# Shaping a minibinder for ribosomal protein eL30

The target is eukaryotic large ribosomal subunit protein eL30: MVAAKKTKKSLESINSRLQLVMKSGKYVLGYKQSQKMIRQGKAKLVILANNCPALRKSEIEYYAMLSKTGVHHYSGNNIELGTACGKYYRVCTLAIIDPGDSDIIRSMPDQQQGEK

The starting binder is a helical miniprotein of 82 residues: MSEMIRKVKEVLRQLRRRVMSQAEGYPEHQRRVDRIMRDAFRKLKRLDESGIEDDEKALRIGLRAMIKLYALMEEVKRLKAQ

Modelled complex:
Amino acid sequence: MVAAKKTKKSLESINSRLQLVMKSGKYVLGYKQSQKMIRQGKAKLVILANNCPALRKSEIEYYAMLSKTGVHHYSGNNIELGTACGKYYRVCTLAIIDPGDSDIIRSMPDQQQGEK
Amino acid sequence: MSEMIRKVKEVLRQLRRRVMSQAEGYPEHQRRVDRIMRDAFRKLKRLDESGIEDDEKALRIGLRAMIKLYALMEEVKRLKAQ
């Protein structure tokens, strides 16, 4: 009955999976590089911080819908997402190209809203 | 019709449904949505009829329409919050 616990448990789980991507996989950080990878069909999953500007989120969703790339709305802000990526700076948007040893993509529900 | 044009049309239809739902009770805004869609689809039709395969132009047409639709949706959200 308590939805808030699910959000906290989900955040902790994704942070561990993200760290494994940072160690063993391939990724890009930032809006422009993420958009480029989505448009080229190289992105497997895109993660958006909860305080990413609404228009920027919408543009990423547009390109993700076109390329059938999964989109995950991270429950933390851009500071928390940056820390999860092991960075000293804010990360608003990132794209995972190769999850490496991480099961982060397998752990995500299919979030495609287009052709399905 | 090119695959990219088809995909852009499908995405724009999806976005239209979302914005029209948000604009329930705001008929002037709903008419603006239909104008945005009509203009975008006209441009996509002209591109398709040109015989030139230009995925970048199709993407730009869709992106410009998307930006207008989201700006309109944000305007409606502000009116509802009053």

The site is a helical surface where target L55, Y62, Y63, M65 and L66 offer nonpolar contact beside polar S58 and charged R39, E59 and E61. Binder helix 1 meets it through V11 and Q14, and helix 3 through E56, L59, L63, M66, I67 and Y70. All structures and binding effects here are computed, not measured. Each design is built on and compared with the current lead, initially the starting binder.

## The rim and the middle of helix 3

Problem 1. Predict the direction in which Q14H with E56I shifts affinity for the target.

Solution. Downward; predicted affinity drops. In the lead, binder Q14 rests against target M65, and binder E56 forms a salt bridge with target R39. Isoleucine cannot pair with that charge, a plausible cost, but the design cannot be placed reliably on the target, so the cause is uncertain.

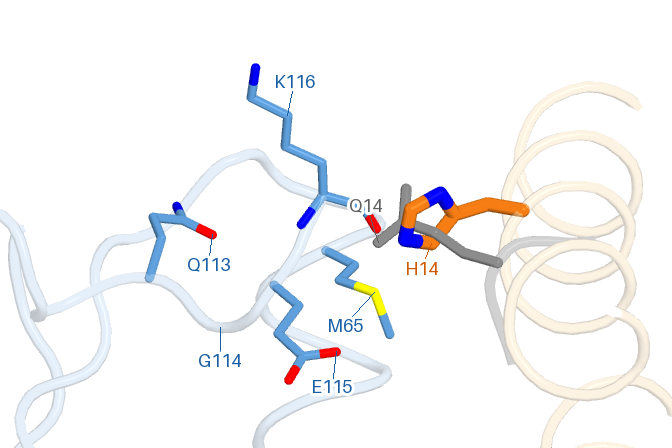
Q14H near target M65, with the old side chain gray, the new one orange and target residues blue. These views use one predicted model apiece and draw its polar contacts as dashes; only those that persist from model to model count as bonds in the text.

Problem 2. Is L59I expected to increase affinity?

Solution. Yes, an increase is expected. Binder residue 59 keeps its backbone hydrogen bond to target Y62 and now also lies against target L66. Isoleucine branches closer to the backbone than leucine, which may fit this nonpolar patch better. L59I joins the lead.

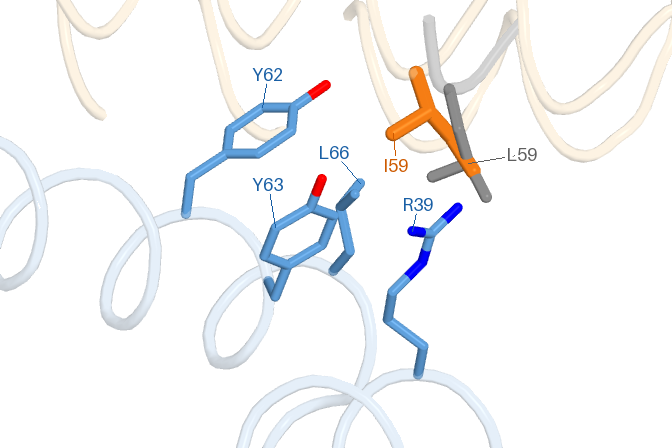
L59I among target R39, Y62, Y63 and L66.

Problem 3. Can you tell whether L63V with I67W damages the interface?

Solution. Yes, binding is predicted to suffer. Binder V63 retains target Y62 and adds Y63, while W67 trades target L55 for packing and a hydrogen bond with E59. Exchanging a hydrophobic partner for a charged one may be unfavorable, though either mutation could be responsible.

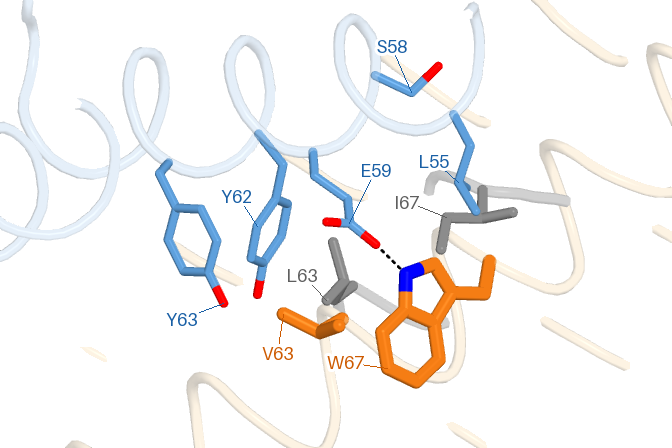
L63V and I67W with target L55, E59, Y62 and Y63.

Problem 4. Would L63W with M66R make a stronger or a weaker candidate?

Solution. Far weaker, the prediction suggests. Binder W63 spreads from target Y62 onto S58 and E59. Binder M66 covers that same patch in the lead; R66 still meets Y62, hydrogen-bonds to S58 and pairs with target E61. These polar links may not repay the cost of crowding and partly burying a charge.

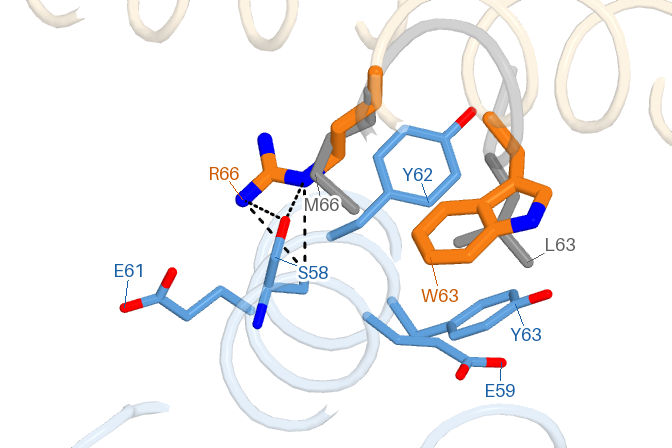
L63W and M66R with target S58, E59, E61 and Y62.

Problem 5. Does R18A with E56M enhance binding?

Solution. No, it sharply reduces predicted binding. On helix 1, A18 loses the arginine's light touch on target M65. On helix 3, M56 only grazes target R39, where glutamate makes a salt bridge. As in design 1, the missing charge pair is a likely contributor.

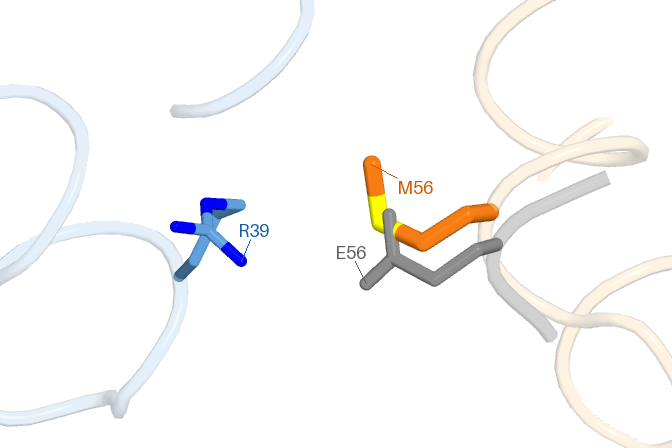
E56M beside target R39.

Problem 6. Which way does I59A with L63F shift affinity?

Solution. Downward; affinity is expected to fall. Binder A59 meets target Y63 in place of L66, and F63 extends beyond target Y62 to L55 and E59. The binder shifts, and its Q14 leaves target M65. Shrinking one side chain while enlarging its neighbor may upset how the helix sits.

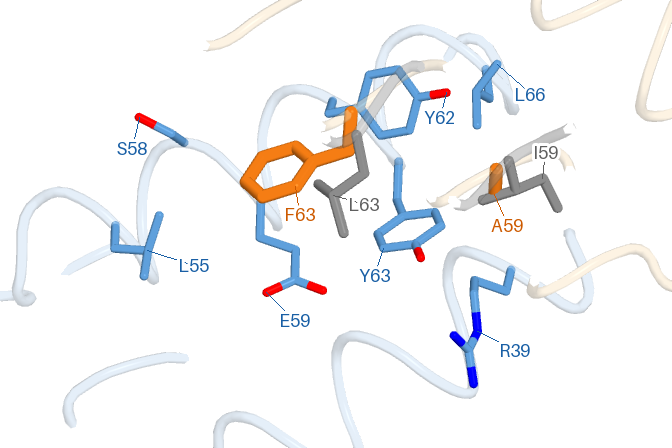
I59A and L63F with target L55, E59, Y62, Y63 and L66.

Problem 7. Is G62P with I67V expected to increase affinity?

Solution. No; a large decrease is expected, and no dependable bound arrangement emerges. In the lead, binder G62 brushes target Y62 and binder I67 leans on target L55. Proline lacks the amide hydrogen a helix needs and probably distorts helix 3, while the shorter valine may reach L55 less well.

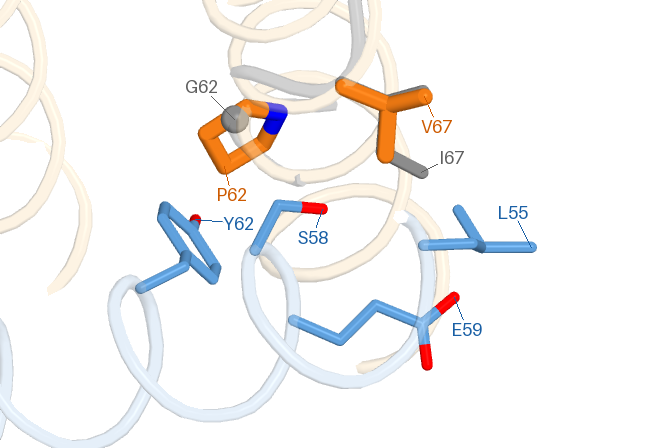
G62P and I67V, overlaid on the lead's pose, with target L55, S58, E59 and Y62.

## Helix 1 and its neighbors on helix 3

Problem 8. Would S21R make a stronger or a weaker candidate?

Solution. Neither; it is modelled as about equivalent. This helix 1 position makes no lasting target contact as serine or arginine, which probably explains its tolerance. The lead keeps serine.

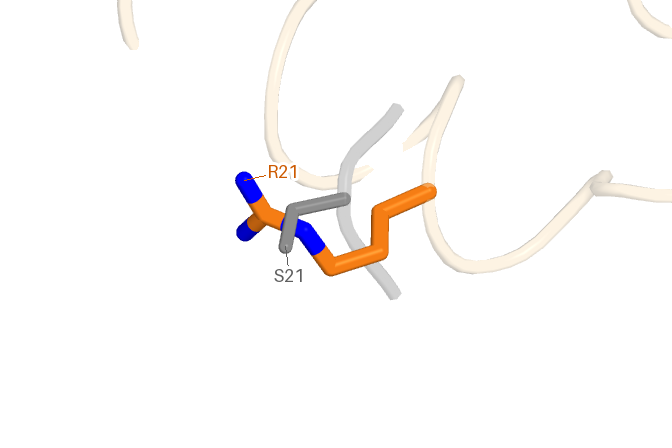
S21R, with no target residue near enough to draw.

Problem 9. Does K7L with I59L enhance binding?

Solution. No, computed binding falls steeply. Binder residue 7 only skims target L66 in either form. Binder L59 settles against target Y62 and gives up L66, undoing design 2. The size of the drop suggests that K7L also costs something, although its contacts do not show why.

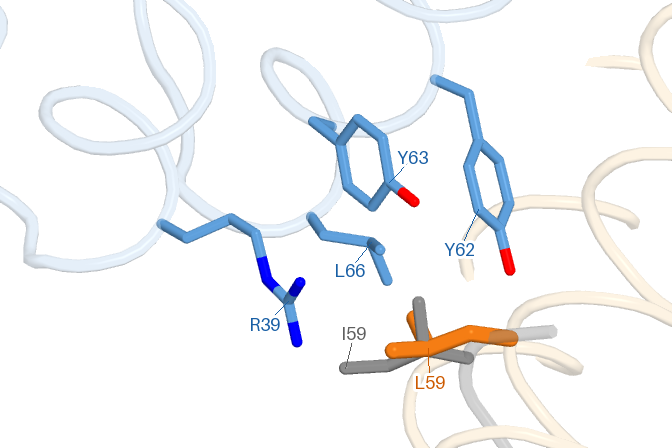
I59L among target R39, Y62, Y63 and L66.

Problem 10. Predict how V11M with M66I shifts affinity.

Solution. Far downward, by prediction, with no trustworthy placement on the target. In the lead, binder V11 nestles among target Y62, M65 and L66, and binder M66 spans target S58, E59 and Y62. A longer chain at 11 or a stiffer, branched one at 66 could spoil this fit.

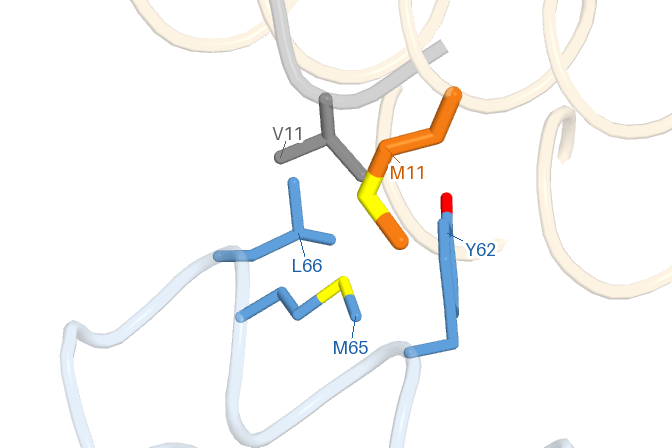
V11M with target Y62, M65 and L66.

Problem 11. Is Q14H alone expected to increase affinity?

Solution. No; little change is expected, and the lead stands. Histidine lies against target M65 much as glutamine does. This points to E56I as the likelier source of the loss in design 1.

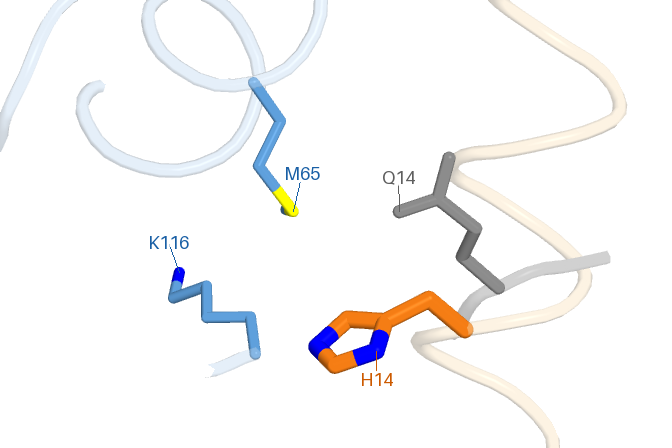
Q14H with target M65 and K116.

Problem 12. Can you tell whether Q14V with M73R damages the interface?

Solution. No, it is predicted to benefit binding, and both mutations enter the lead. Binder V14 keeps the contact with target M65, offering it a fully nonpolar partner. On helix 3, R73 just reaches target S58, whereas M73 has no stable contact; binder Y70 loses its hold on S58. Neither mutation can be credited separately.

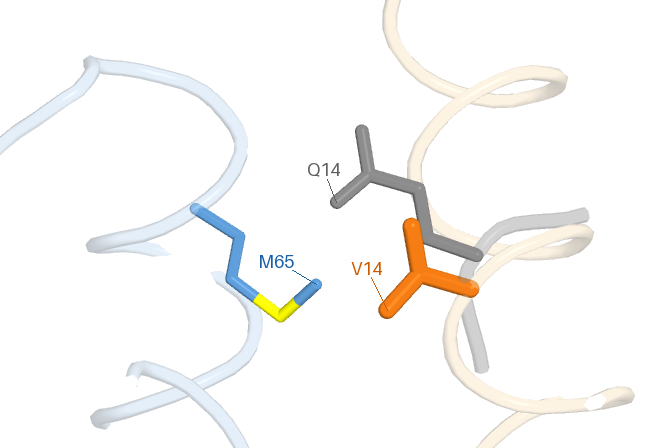
Q14V beside target M65.

## The surface around target Y62

Problem 13. Would S21R with M66F make a stronger or a weaker candidate?

Solution. Stronger, the prediction suggests, and both are carried forward. Binder F66 keeps target S58 and Y62, leaves E59, and adds E61 and M65. Nearby, binder L63, I67 and Y70 gain contact with target E59, L55 and S58 respectively, while binder I59 releases target L66 and Y70 leaves target A54 and L55. Since S21R alone changes little, the broad aromatic ring probably supplies the gain.

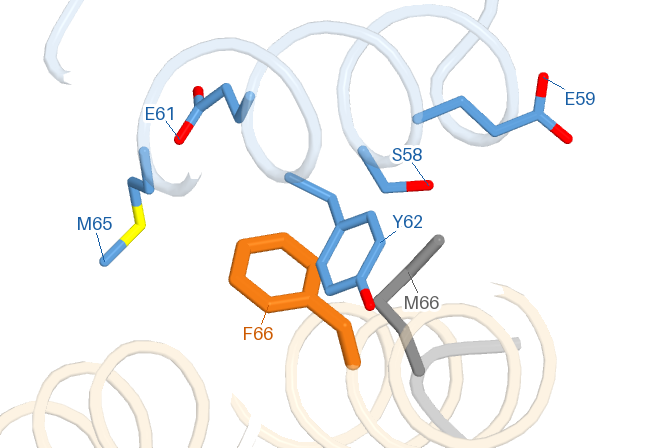
M66F with target S58, E59, E61, Y62 and M65.

Problem 14. Does V8L with I67L enhance binding?

Solution. No, it reduces modelled binding. On helix 1, L8 turns glancing contact with target Y62 and L66 into packing, and binder L67 reaches beyond target L55 to S58 and E59. However, binder L63 loses E59 and F66 loses S58, so the new contacts may displace more useful ones.

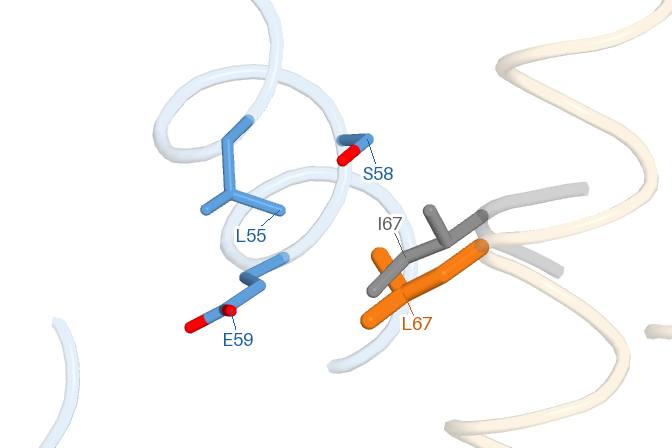
I67L with target L55, S58 and E59.

Problem 15. Which way does L63A with F66Y shift affinity?

Solution. Downward; predicted affinity drops. Binder A63 holds target Y62 but no longer reaches E59, while Y66 keeps the phenylalanine's partners. Binder I59 and Y70 regain target L66 and A54 respectively. That may not offset the smaller nonpolar surface at 63 or the cost of burying a hydroxyl at 66.

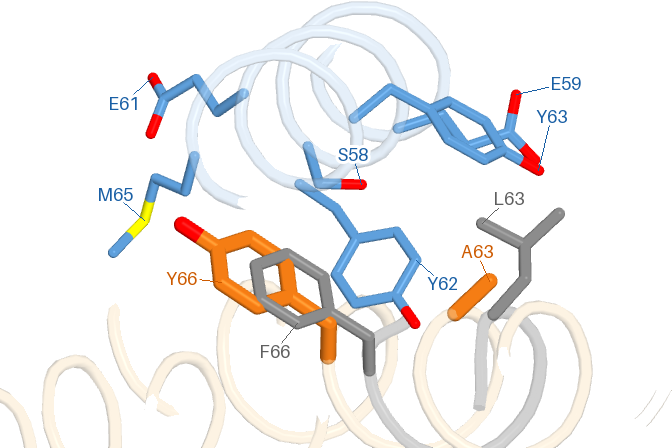
L63A and F66Y with target S58, E59, E61, Y62 and M65.

Problem 16. Is I59A with L63Y expected to increase affinity?

Solution. No; a large decrease is expected. Binder A59 keeps its backbone hydrogen bond but loses target Y63. The new tyrosine picks up that residue and hydrogen-bonds to target E59. Although binder V8 and Y70 gain contacts, F66 parts from target E61 and M65, and I67 from target L55. The bulkier ring may pry its neighbors away.

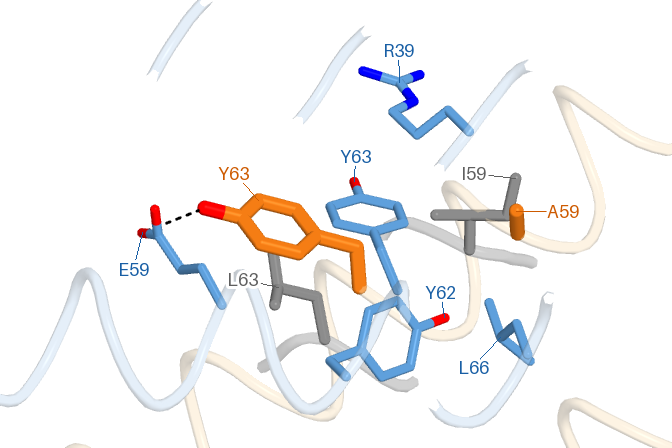
I59A and L63Y with target E59, Y62, Y63 and L66.

Problem 17. Can you tell whether V11W with G62Y damages the interface?

Solution. Yes, predicted binding suffers greatly, and the binder finds no convincing position. In the lead, binder V11 and G62 both lie next to target Y62. Two large aromatic side chains probably overfill the space that this target ring occupies.

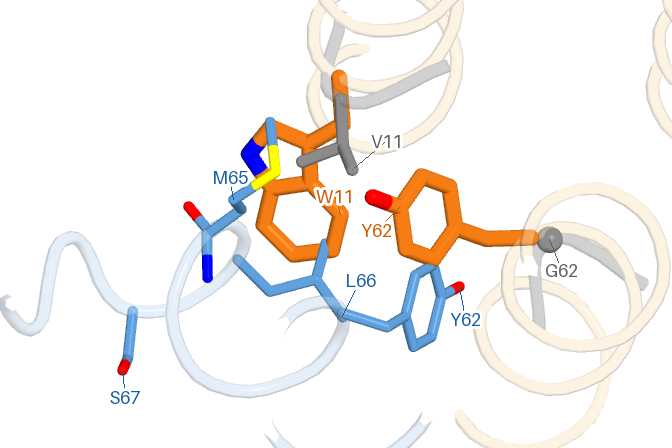
V11W and G62Y, overlaid on the lead's pose, with target Y62, M65, L66 and S67.

Problem 18. Would V11I make a stronger or a weaker candidate?

Solution. Neither; it is computed to be about equivalent, so valine stays. Binder I11 meets the same target Y62, M65 and L66, and binder I59 recovers L66. The site appears to accept an extra carbon on a similarly branched side chain.

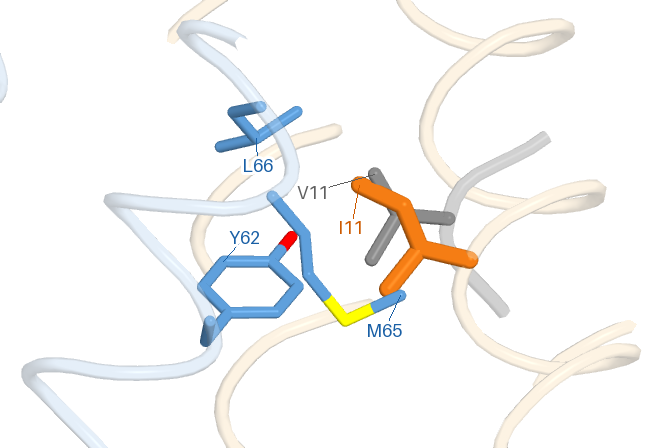
V11I with target Y62, M65 and L66.

## The whole interface

The best binder overall is design 13, which carries Q14V, S21R, L59I, M66F and M73R: MSEMIRKVKEVLRVLRRRVMRQAEGYPEHQRRVDRIMRDAFRKLKRLDESGIEDDEKAIRIGLRAFIKLYALREEVKRLKAQ

It is predicted to bind far better than the start, and its interface is modelled with confidence.

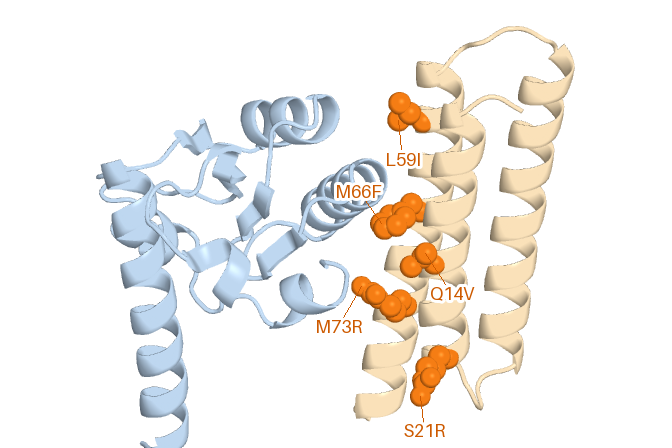
The final complex, with the target pale blue, the binder pale orange and side chains that differ from the start as orange spheres.

The predictions favor a closely fitted nonpolar surface around target Y62. On binder helix 1, that means valine or isoleucine at 11, while 14 accepts several side chains against target M65. On helix 3, they favor isoleucine at 59 and leucine at 63, both with backbone hydrogen bonds to target Y62, and phenylalanine at 66 reaching from target S58 to M65. At the edges, binder E56 pairs with target R39, I67 covers target L55, and Y70 lies against target S58 and hydrogen-bonds to E61.

The predictions disfavor removing the charge at binder 56, replacing glycine 62 with proline or a large ring, resizing 63, and putting arginine at 66. These cautions come from paired mutations, so each is tentative. Extra contacts are a poor guide on their own: the favored side chains fill the available space while leaving the rest of the interface well seated.